# Redesigning a nanobody against holo-[acyl-carrier-protein] synthase

Bacterial holo-[acyl-carrier-protein] synthase attaches the phosphopantetheine arm that acyl carrier protein needs for fatty acid synthesis. The site considered here is mostly helical, with some strand and loop residues, and it mixes hydrophobic and charged side chains.

The target sequence: MLGCDIIEIERIEKSILKFGDNFLKHILSDNEIVLYNKRGKKAEFAAGRFAAKEAVSKALGTGIGIDYRFTDIEILPNEHGKPYVYLKSQKKENIEISISHSRMNAVAVCIIKEAE

The starting binder, a 124-residue nanobody: QVQLQESGGGLVQAGGSLRLSCTVSGRIYINAVTGWFRQAAGKGREFVAAMAWGSDFSYHTDSVKGRFTISKDSAKNTMYLQMNSLKPEDTAVYYCAHAAKMVFGLSESDYDNWGQGTQVTVSS

Backbone model:
Amino acid sequence: MLGCDIIEIERIEKSILKFGDNFLKHILSDNEIVLYNKRGKKAEFAAGRFAAKEAVSKALGTGIGIDYRFTDIEILPNEHGKPYVYLKSQKKENIEISISHSRMNAVAVCIIKEAE
Amino acid sequence: QVQLQESGGGLVQAGGSLRLSCTVSGRIYINAVTGWFRQAAGKGREFVAAMAWGSDFSYHTDSVKGRFTISKDSAKNTMYLQMNSLKPEDTAVYYCAHAAKMVFGLSESDYDNWGQGTQVTVSS
Repeated sequence: MLGCDIIEIERIEKSILKFGDNFLKHILSDNEIVLYNKRGKKAEFAAGRFAAKEAVSKALGTGIGIDYRFTDIEILPNEHGKPYVYLKSQKKENIEISISHSRMNAVAVCIIKEAE
Repeated sequence: QVQLQESGGGLVQAGGSLRLSCTVSGRIYINAVTGWFRQAAGKGREFVAAMAWGSDFSYHTDSVKGRFTISKDSAKNTMYLQMNSLKPEDTAVYYCAHAAKMVFGLSESDYDNWGQGTQVTVSS
């Protein structure tokens, strides 16, 4: 299954400036906020995570409803920087994610592999 | 695409209360936002309040802060606007608005789907 999303970094940046931490906690889990802070509080990081979680949500389709919170989808790196997807703190090895940035946009692609 | 059905409008005396409901039919993404705009006679639509479906994040315009409360019932796919301490200035057509992907926009152009509106009339 595939999911893809693109978001203007400026839209995320404006929301952070207007709503502060309340907006950040809408899109980033506590673990991701720690990482956001360590990486210099950059809007492109938040935009990348936003796009990634949108891509995961699209790929899961009816498997992820509004009984989930947006922050129940977590994108956290291992020690080598490879991103892994977690749903409600459970690592999902069959869900692969890739995130890219330009100056203006963040894009993410999600692939859900069939269980063997 | 979703469809929106508003209810709960009507005539009320100043100081009174009303609760608007907006039921969303169709697929609601966890990053979706639903809210209300209002349009008084002879004026443009203005933002009132909005709330995310995938969190408790919400926002109210300053003129209704403390009097109006947006809330949701995810089991019923319904967003509510509780309007207390109503004033004649609150008289307007209230429109439900929905965005499937939202970074919590305050402009009409940020919302993809609209209800038909429900009249709220506050008499002195």

All structures and outcomes here come from computational prediction, and none is measured. Numbering runs sequentially along each chain, without an antibody scheme. Each trial alters the nanobody's binding loops (CDR1, CDR2 or CDR3) and is compared with the current lead, the best design so far.

## Alanine in place of Ser58

The binder's Ser58, in CDR2, has no steady contact with the target. What verdict would you give alanine here?

Neutral: predicted binding is about flat, and the starting design remains the current lead. Alanine finds no lasting partner either, so the hydroxyl seems dispensable in this setting.

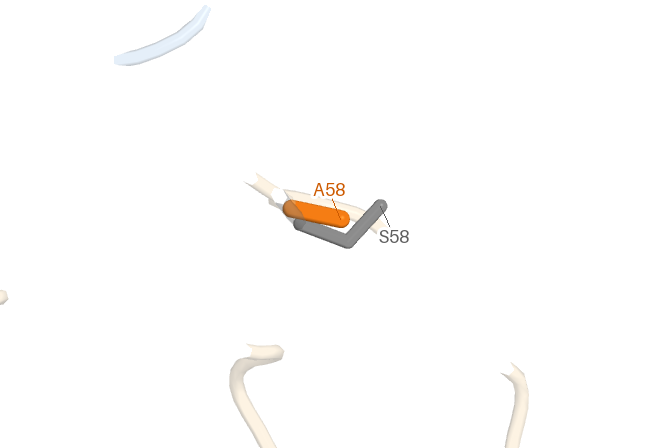
Alanine (orange) in place of Ser58 (gray), with no target residue, otherwise shown in blue, close enough to draw. In every panel, a dashed line is a polar contact in that particular model; some don't hold up in repeat predictions, and the text doesn't count them.

## Glycine in place of Phe57

In CDR2, Phe57 rests against the target's Phe19, Asn22, Phe23 and His26. Is the glycine variant going to bind worse?

Yes, it is predicted to bind far worse. Gly57 makes a backbone hydrogen bond with target Lys25, but the binder shifts and its Lys101 loses a salt bridge to target Asp5. Removing the ring probably takes away an anchor on this aromatic patch.

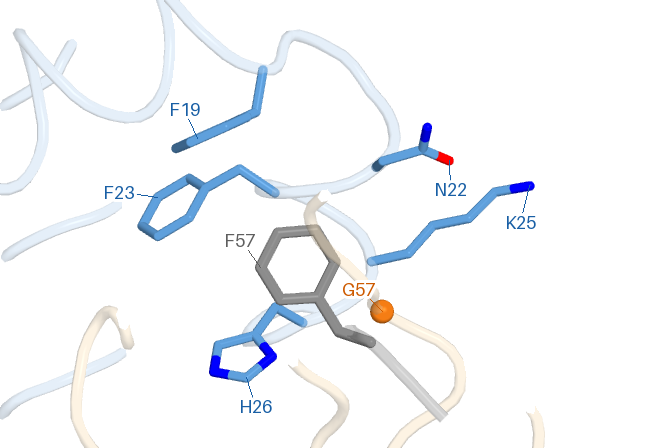
Glycine in place of Phe57, with target Phe19, Asn22, Phe23, Lys25 and His26.

## Glutamine in place of Asp56

Asp56 of CDR2 forms a salt bridge with the target's Arg69. Would you expect glutamine to destabilise the complex?

Yes, the modelled complex is less stable. Gln56 holds no steady contact, and binder Lys101 ends up near the similarly charged target Lys58. The likely cost is the lost charge pair, which a neutral amide cannot replace.

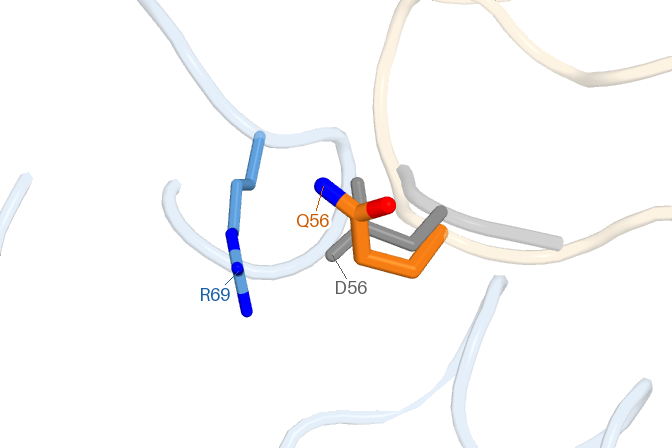
Glutamine in place of Asp56, with target Arg69.

## Phenylalanine in place of Met102

Met102, in CDR3, only grazes the target's Arg11 and Phe50. With phenylalanine here, does the binder become less sticky?

No, it is predicted to become stickier, and this variant becomes the current lead. Phe102 itself only brushes target Phe50, while binder Phe104 gains contact with target Lys18. The stiffer side chain may help arrange the loop, though its own contacts hardly explain the gain.

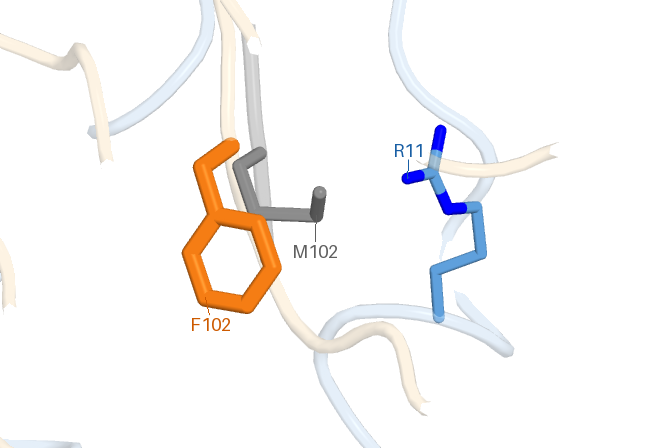
Phenylalanine in place of Met102, with target Arg11.

## Glutamate in place of Gly54

Gly54 in CDR2 shares a backbone hydrogen bond with the target's Phe70. If the glutamate variant were made, would it lose grip?

Yes, its grip is expected to loosen. Glu54 lies against target Arg69, but the backbone bond is gone. The binder shifts, gaining some contacts while CDR1 loses others with target Gly61, Ile64 and Ile66. Glycine probably permits a close approach that a side chain obstructs.

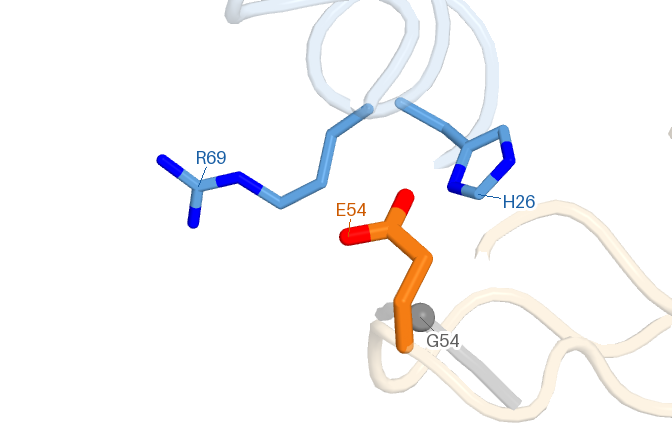
Glutamate in place of Gly54, with the old binder laid onto the new pose beside target His26 and Arg69.

## Serine in place of Ile30

Ile30 of CDR1 nestles among the target's Ile64, Tyr68, Arg69 and Phe70. How would you judge serine here?

Strongly unfavourable: predicted binding falls a long way. Ser30 touches target Ile64 and hydrogen bonds to its backbone, but gives up the other partners. Those polar bonds apparently cannot make up for the missing hydrophobic bulk.

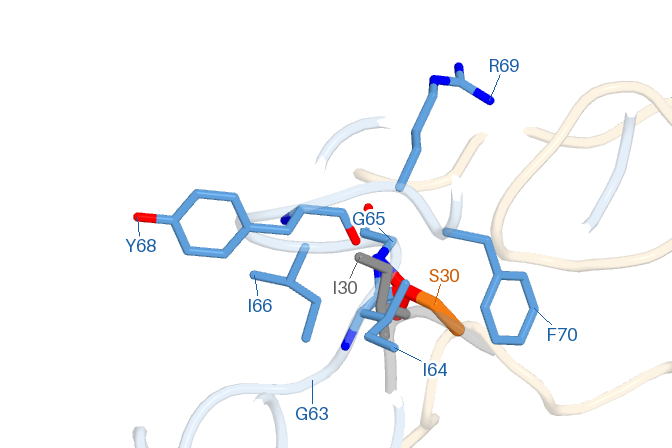
Serine in place of Ile30, with target residues including Ile64, Tyr68, Arg69 and Phe70.

## Isoleucine in place of Phe57

The binder's Phe57 still meets target Phe19, Asn22, Phe23 and His26. Will a variant with isoleucine, another hydrophobic residue, bind worse?

Yes, far worse in the prediction. Ile57 reaches only His26, and binder Ile28 and Trp53 stop packing against target Ile66. Together with the glycine result, this suggests that the patch needs the breadth of an aromatic ring.

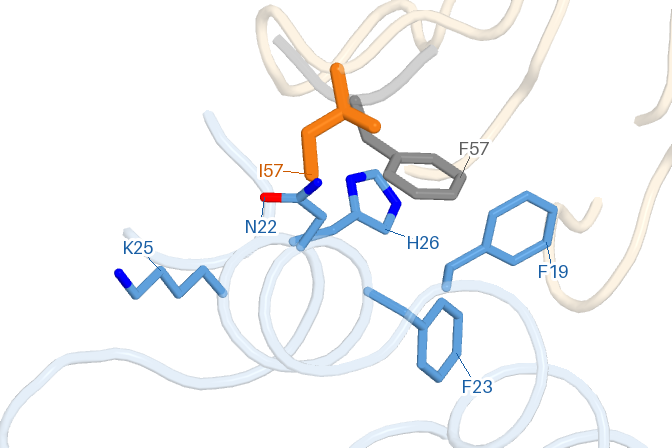
Isoleucine in place of Phe57, with target Phe19, Asn22, Phe23, Lys25 and His26.

## Phenylalanine in place of Ser55

Ser55, in CDR2, touches the target's His26 and hydrogen bonds to it. Would phenylalanine destabilise the complex?

Yes, the complex is predicted to be much less stable. The ring reaches target Phe23, His26, Ile27, Phe50 and Phe70, but the hydrogen bond disappears. CDR1 also trades contacts with target Gly61, Ile66 and Tyr68 for others along a helix. Accommodating the ring probably disturbs more than its packing repays.

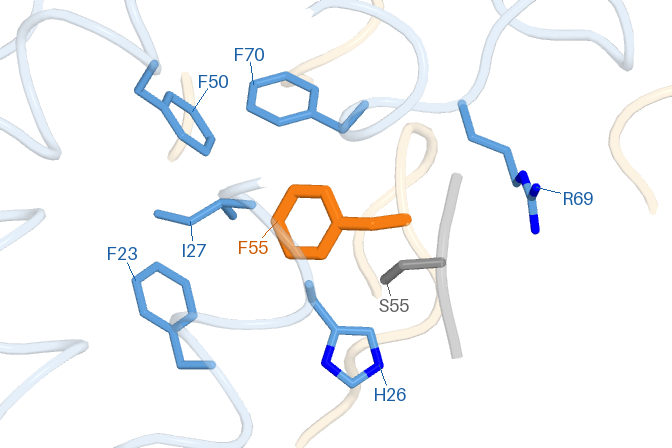
Phenylalanine in place of Ser55, with target Phe23, His26, Ile27, Phe50, Arg69 and Phe70.

## Alanine in place of Ser58, arginine in place of Ala100

Neither Ser58 in CDR2 nor Ala100 in CDR3 consistently touches the target. With alanine at 58 and arginine at 100, does the binder become less sticky?

No, it is modelled as stickier, and both substitutions enter the current lead. Arg100 forms a salt bridge with target Glu54, and the Ala58 backbone hydrogen bonds to target Asn22. Binder Tyr59 and Phe104 also pick up target Lys18 and Lys14, respectively. Alanine alone is neutral in the starting design, but the background now differs, so either substitution or both could be responsible.

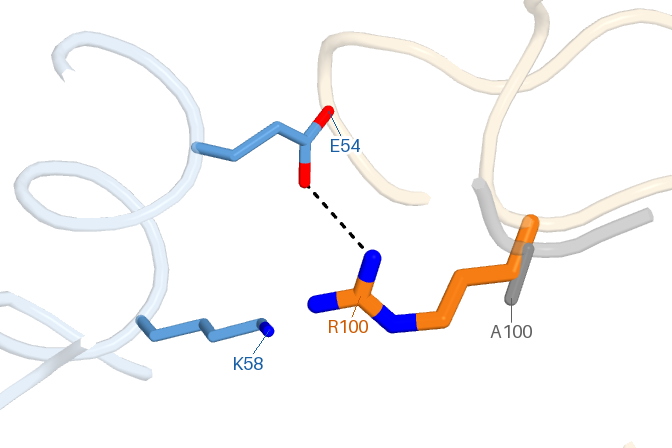
Arginine in place of Ala100, with target Glu54 and Lys58.

## Proline in place of Leu106

Leu106 of CDR3 leans on the target's Lys18 and Phe19. Would a proline variant lose grip?

Yes, its predicted grip loosens greatly. Pro106 has no steady target contact, and several distant links vanish, including the salt bridge from binder Arg100 to target Glu54. Proline lacks leucine's reach and may also bend the loop unfavourably.

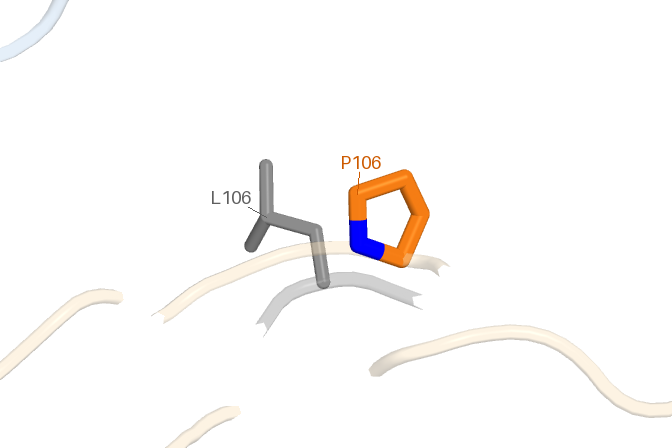
Proline in place of Leu106, with the old binder laid onto the new pose and no target residue close enough to draw.

## Aspartate in place of Ser107

Ser107, also in CDR3, has no regular partner on the target. What is your verdict on aspartate?

Unfavourable: computed binding goes down. Asp107 has no partner either, and binder Arg100 loses its salt bridge to target Glu54. The added charge may perturb the loop, but local contacts do not explain the result.

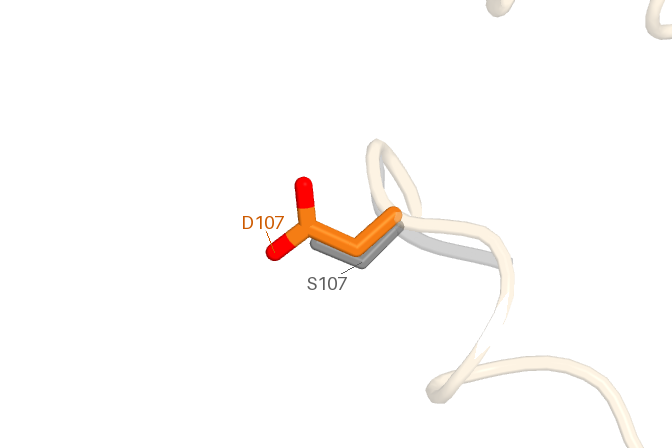
Aspartate in place of Ser107, with no target residue close enough to draw.

## Alanine in place of Gly105, proline in place of Leu106

In CDR3, Gly105 makes no lasting contact, while Leu106 meets target Lys18 and Phe19. Is a variant with alanine at 105 and proline at 106 going to bind worse?

Yes, it is expected to bind far worse. Neither new residue engages the target, and binder Arg100 again loses its salt bridge. Pro106 causes a large drop by itself, so it could account for this one.

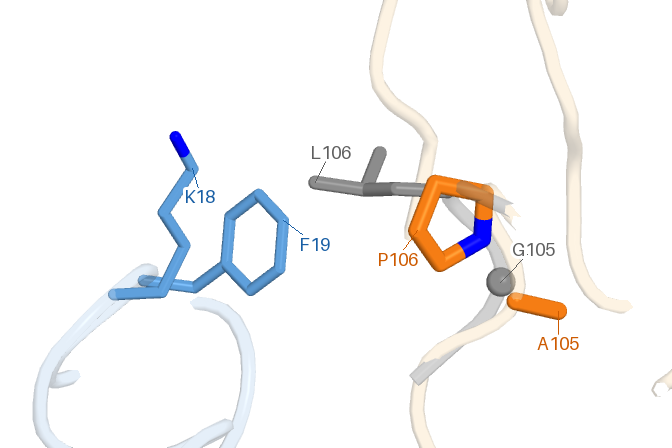
Alanine in place of Gly105 and proline in place of Leu106, with target Lys18 and Phe19.

## Tyrosine in place of both Ala58 and Val103

The binder's Ala58 backbone bonds to target Asn22. Val103, in CDR3, sits against target Ile7, Arg11 and Phe50, with a backbone hydrogen bond to Ser15. Would you expect tyrosines at both positions to destabilise the complex?

Yes, predicted stability drops sharply. Tyr58 has no steady contact, Tyr103 keeps only Arg11, and the binder shifts, losing hydrogen bonds to target His26. Tyrosine may be too large for valine's niche, although this trial cannot separate the two substitutions.

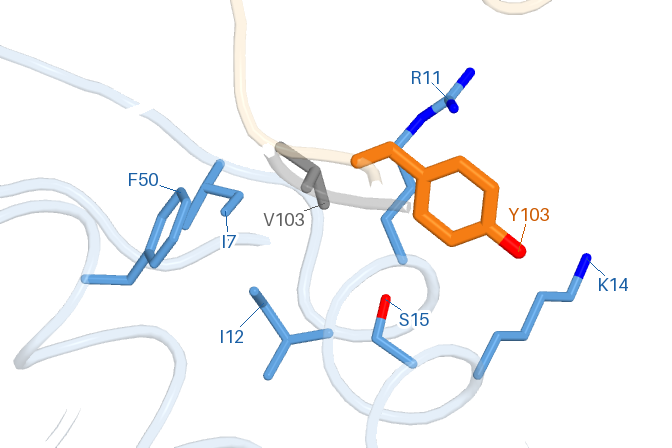
Tyrosine in place of Val103, with target Ile7, Arg11, Ile12, Lys14, Ser15 and Phe50.

## Alanine in place of Gly105

The binder's Gly105, which has no steady target contact, now changes alone. Does alanine make the binder less sticky?

Yes, it is predicted to be less sticky. Ala105 adds no contact, while binder Ala58 and Arg100 lose their links to target Asn22 and Glu54. The effect seems indirect, perhaps a change in loop shape with no new packing to offset it.

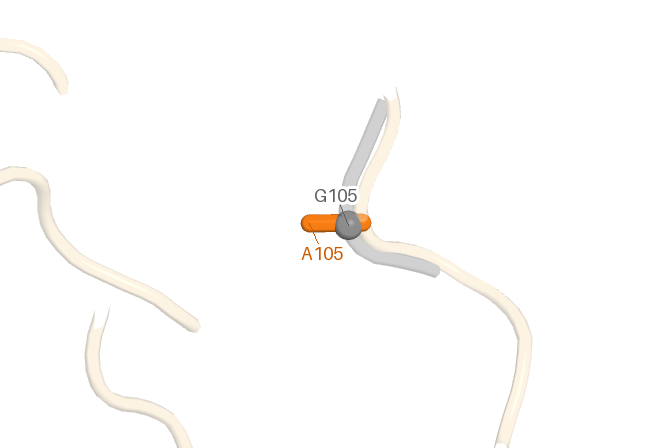
Alanine in place of Gly105, with no target residue close enough to draw.

## Proline in place of Gly105

The same glycine, itself without a target partner, lies between the binder's Phe104 and Leu106. If proline went here, would the binder lose grip?

No, its grip is predicted to tighten, and the variant becomes the current lead. Pro105 settles against target Phe19, although binder Tyr59 lets go of target Lys18. Proline's ring may supply both packing and a suitable turn, which alanine apparently does not.

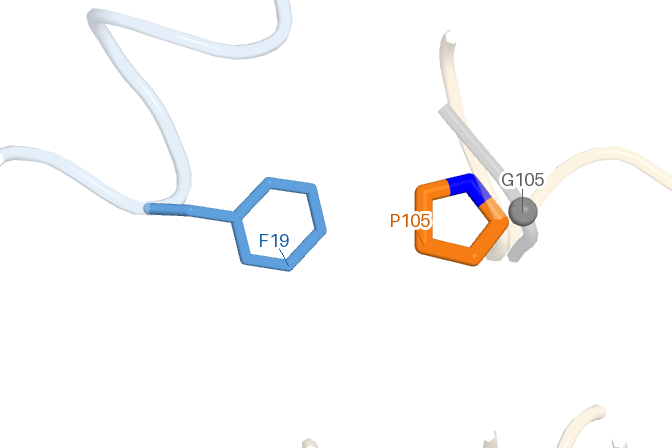
Proline in place of Gly105, with target Phe19.

## Serine in place of Ala58

The binder's Ala58 hydrogen bonds through its backbone to target Asn22. What verdict would you give a return to serine?

Very unfavourable: predicted binding falls steeply, so alanine stays. Ser58 loses that bond, and other contacts rearrange, with binder Ile30 leaving target Ile73 and binder Phe104 leaving target Lys14. Since the two residues perform alike in the starting design, alanine's value probably depends on the other substitutions, perhaps through backbone positioning.

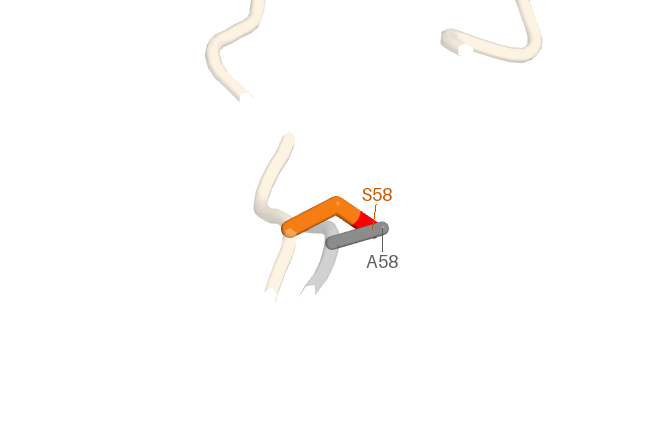
Serine in place of Ala58, with no target residue close enough to draw.

## The resulting design

The best design has alanine in place of Ser58, arginine in place of Ala100, phenylalanine in place of Met102 and proline in place of Gly105. It is predicted to bind far better than the start, and its interface is modelled with confidence.

Its sequence: QVQLQESGGGLVQAGGSLRLSCTVSGRIYINAVTGWFRQAAGKGREFVAAMAWGSDFAYHTDSVKGRFTISKDSAKNTMYLQMNSLKPEDTAVYYCAHARKFVFPLSESDYDNWGQGTQVTVSS

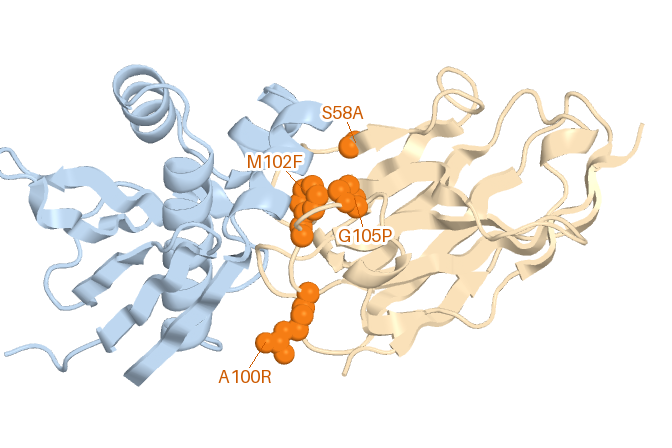
The whole final complex, with the target pale blue, the binder pale orange and the side chains that differ from the start as orange spheres.

## What this target wants from a binder

The predictions favour hydrophobic side chains that fit their patches: an aromatic ring at binder position 57 against target Phe19 and Phe23, isoleucine at 30 against target Ile64, Tyr68 and Phe70, and leucine at 106 against target Lys18 and Phe19. Proline at 105 adds to the packing on Phe19. Phenylalanine is favoured at 102, where it finally rests on target Phe23 and His26.

Around the ring at 57, CDR2 does best with glycine at 54 for the backbone bond to target Phe70, serine at 55 for target His26, aspartate at 56 for target Arg69 and, in the final context, alanine at 58. In CDR3, the best design keeps Lys101 paired with target Asp5 and a compact valine at 103. The role of binder Arg100 is less certain, since the final model places it near target Lys58 without a steady bridge to Glu54.

The predictions argue against trimming the hydrophobic anchors, adding bulk at 54 or 55, neutralising 56, or introducing tyrosines at 58 and 103 together. They also disfavour alanine at 105, proline at 106 and aspartate at 107, all of which disturb contacts elsewhere without making any of their own.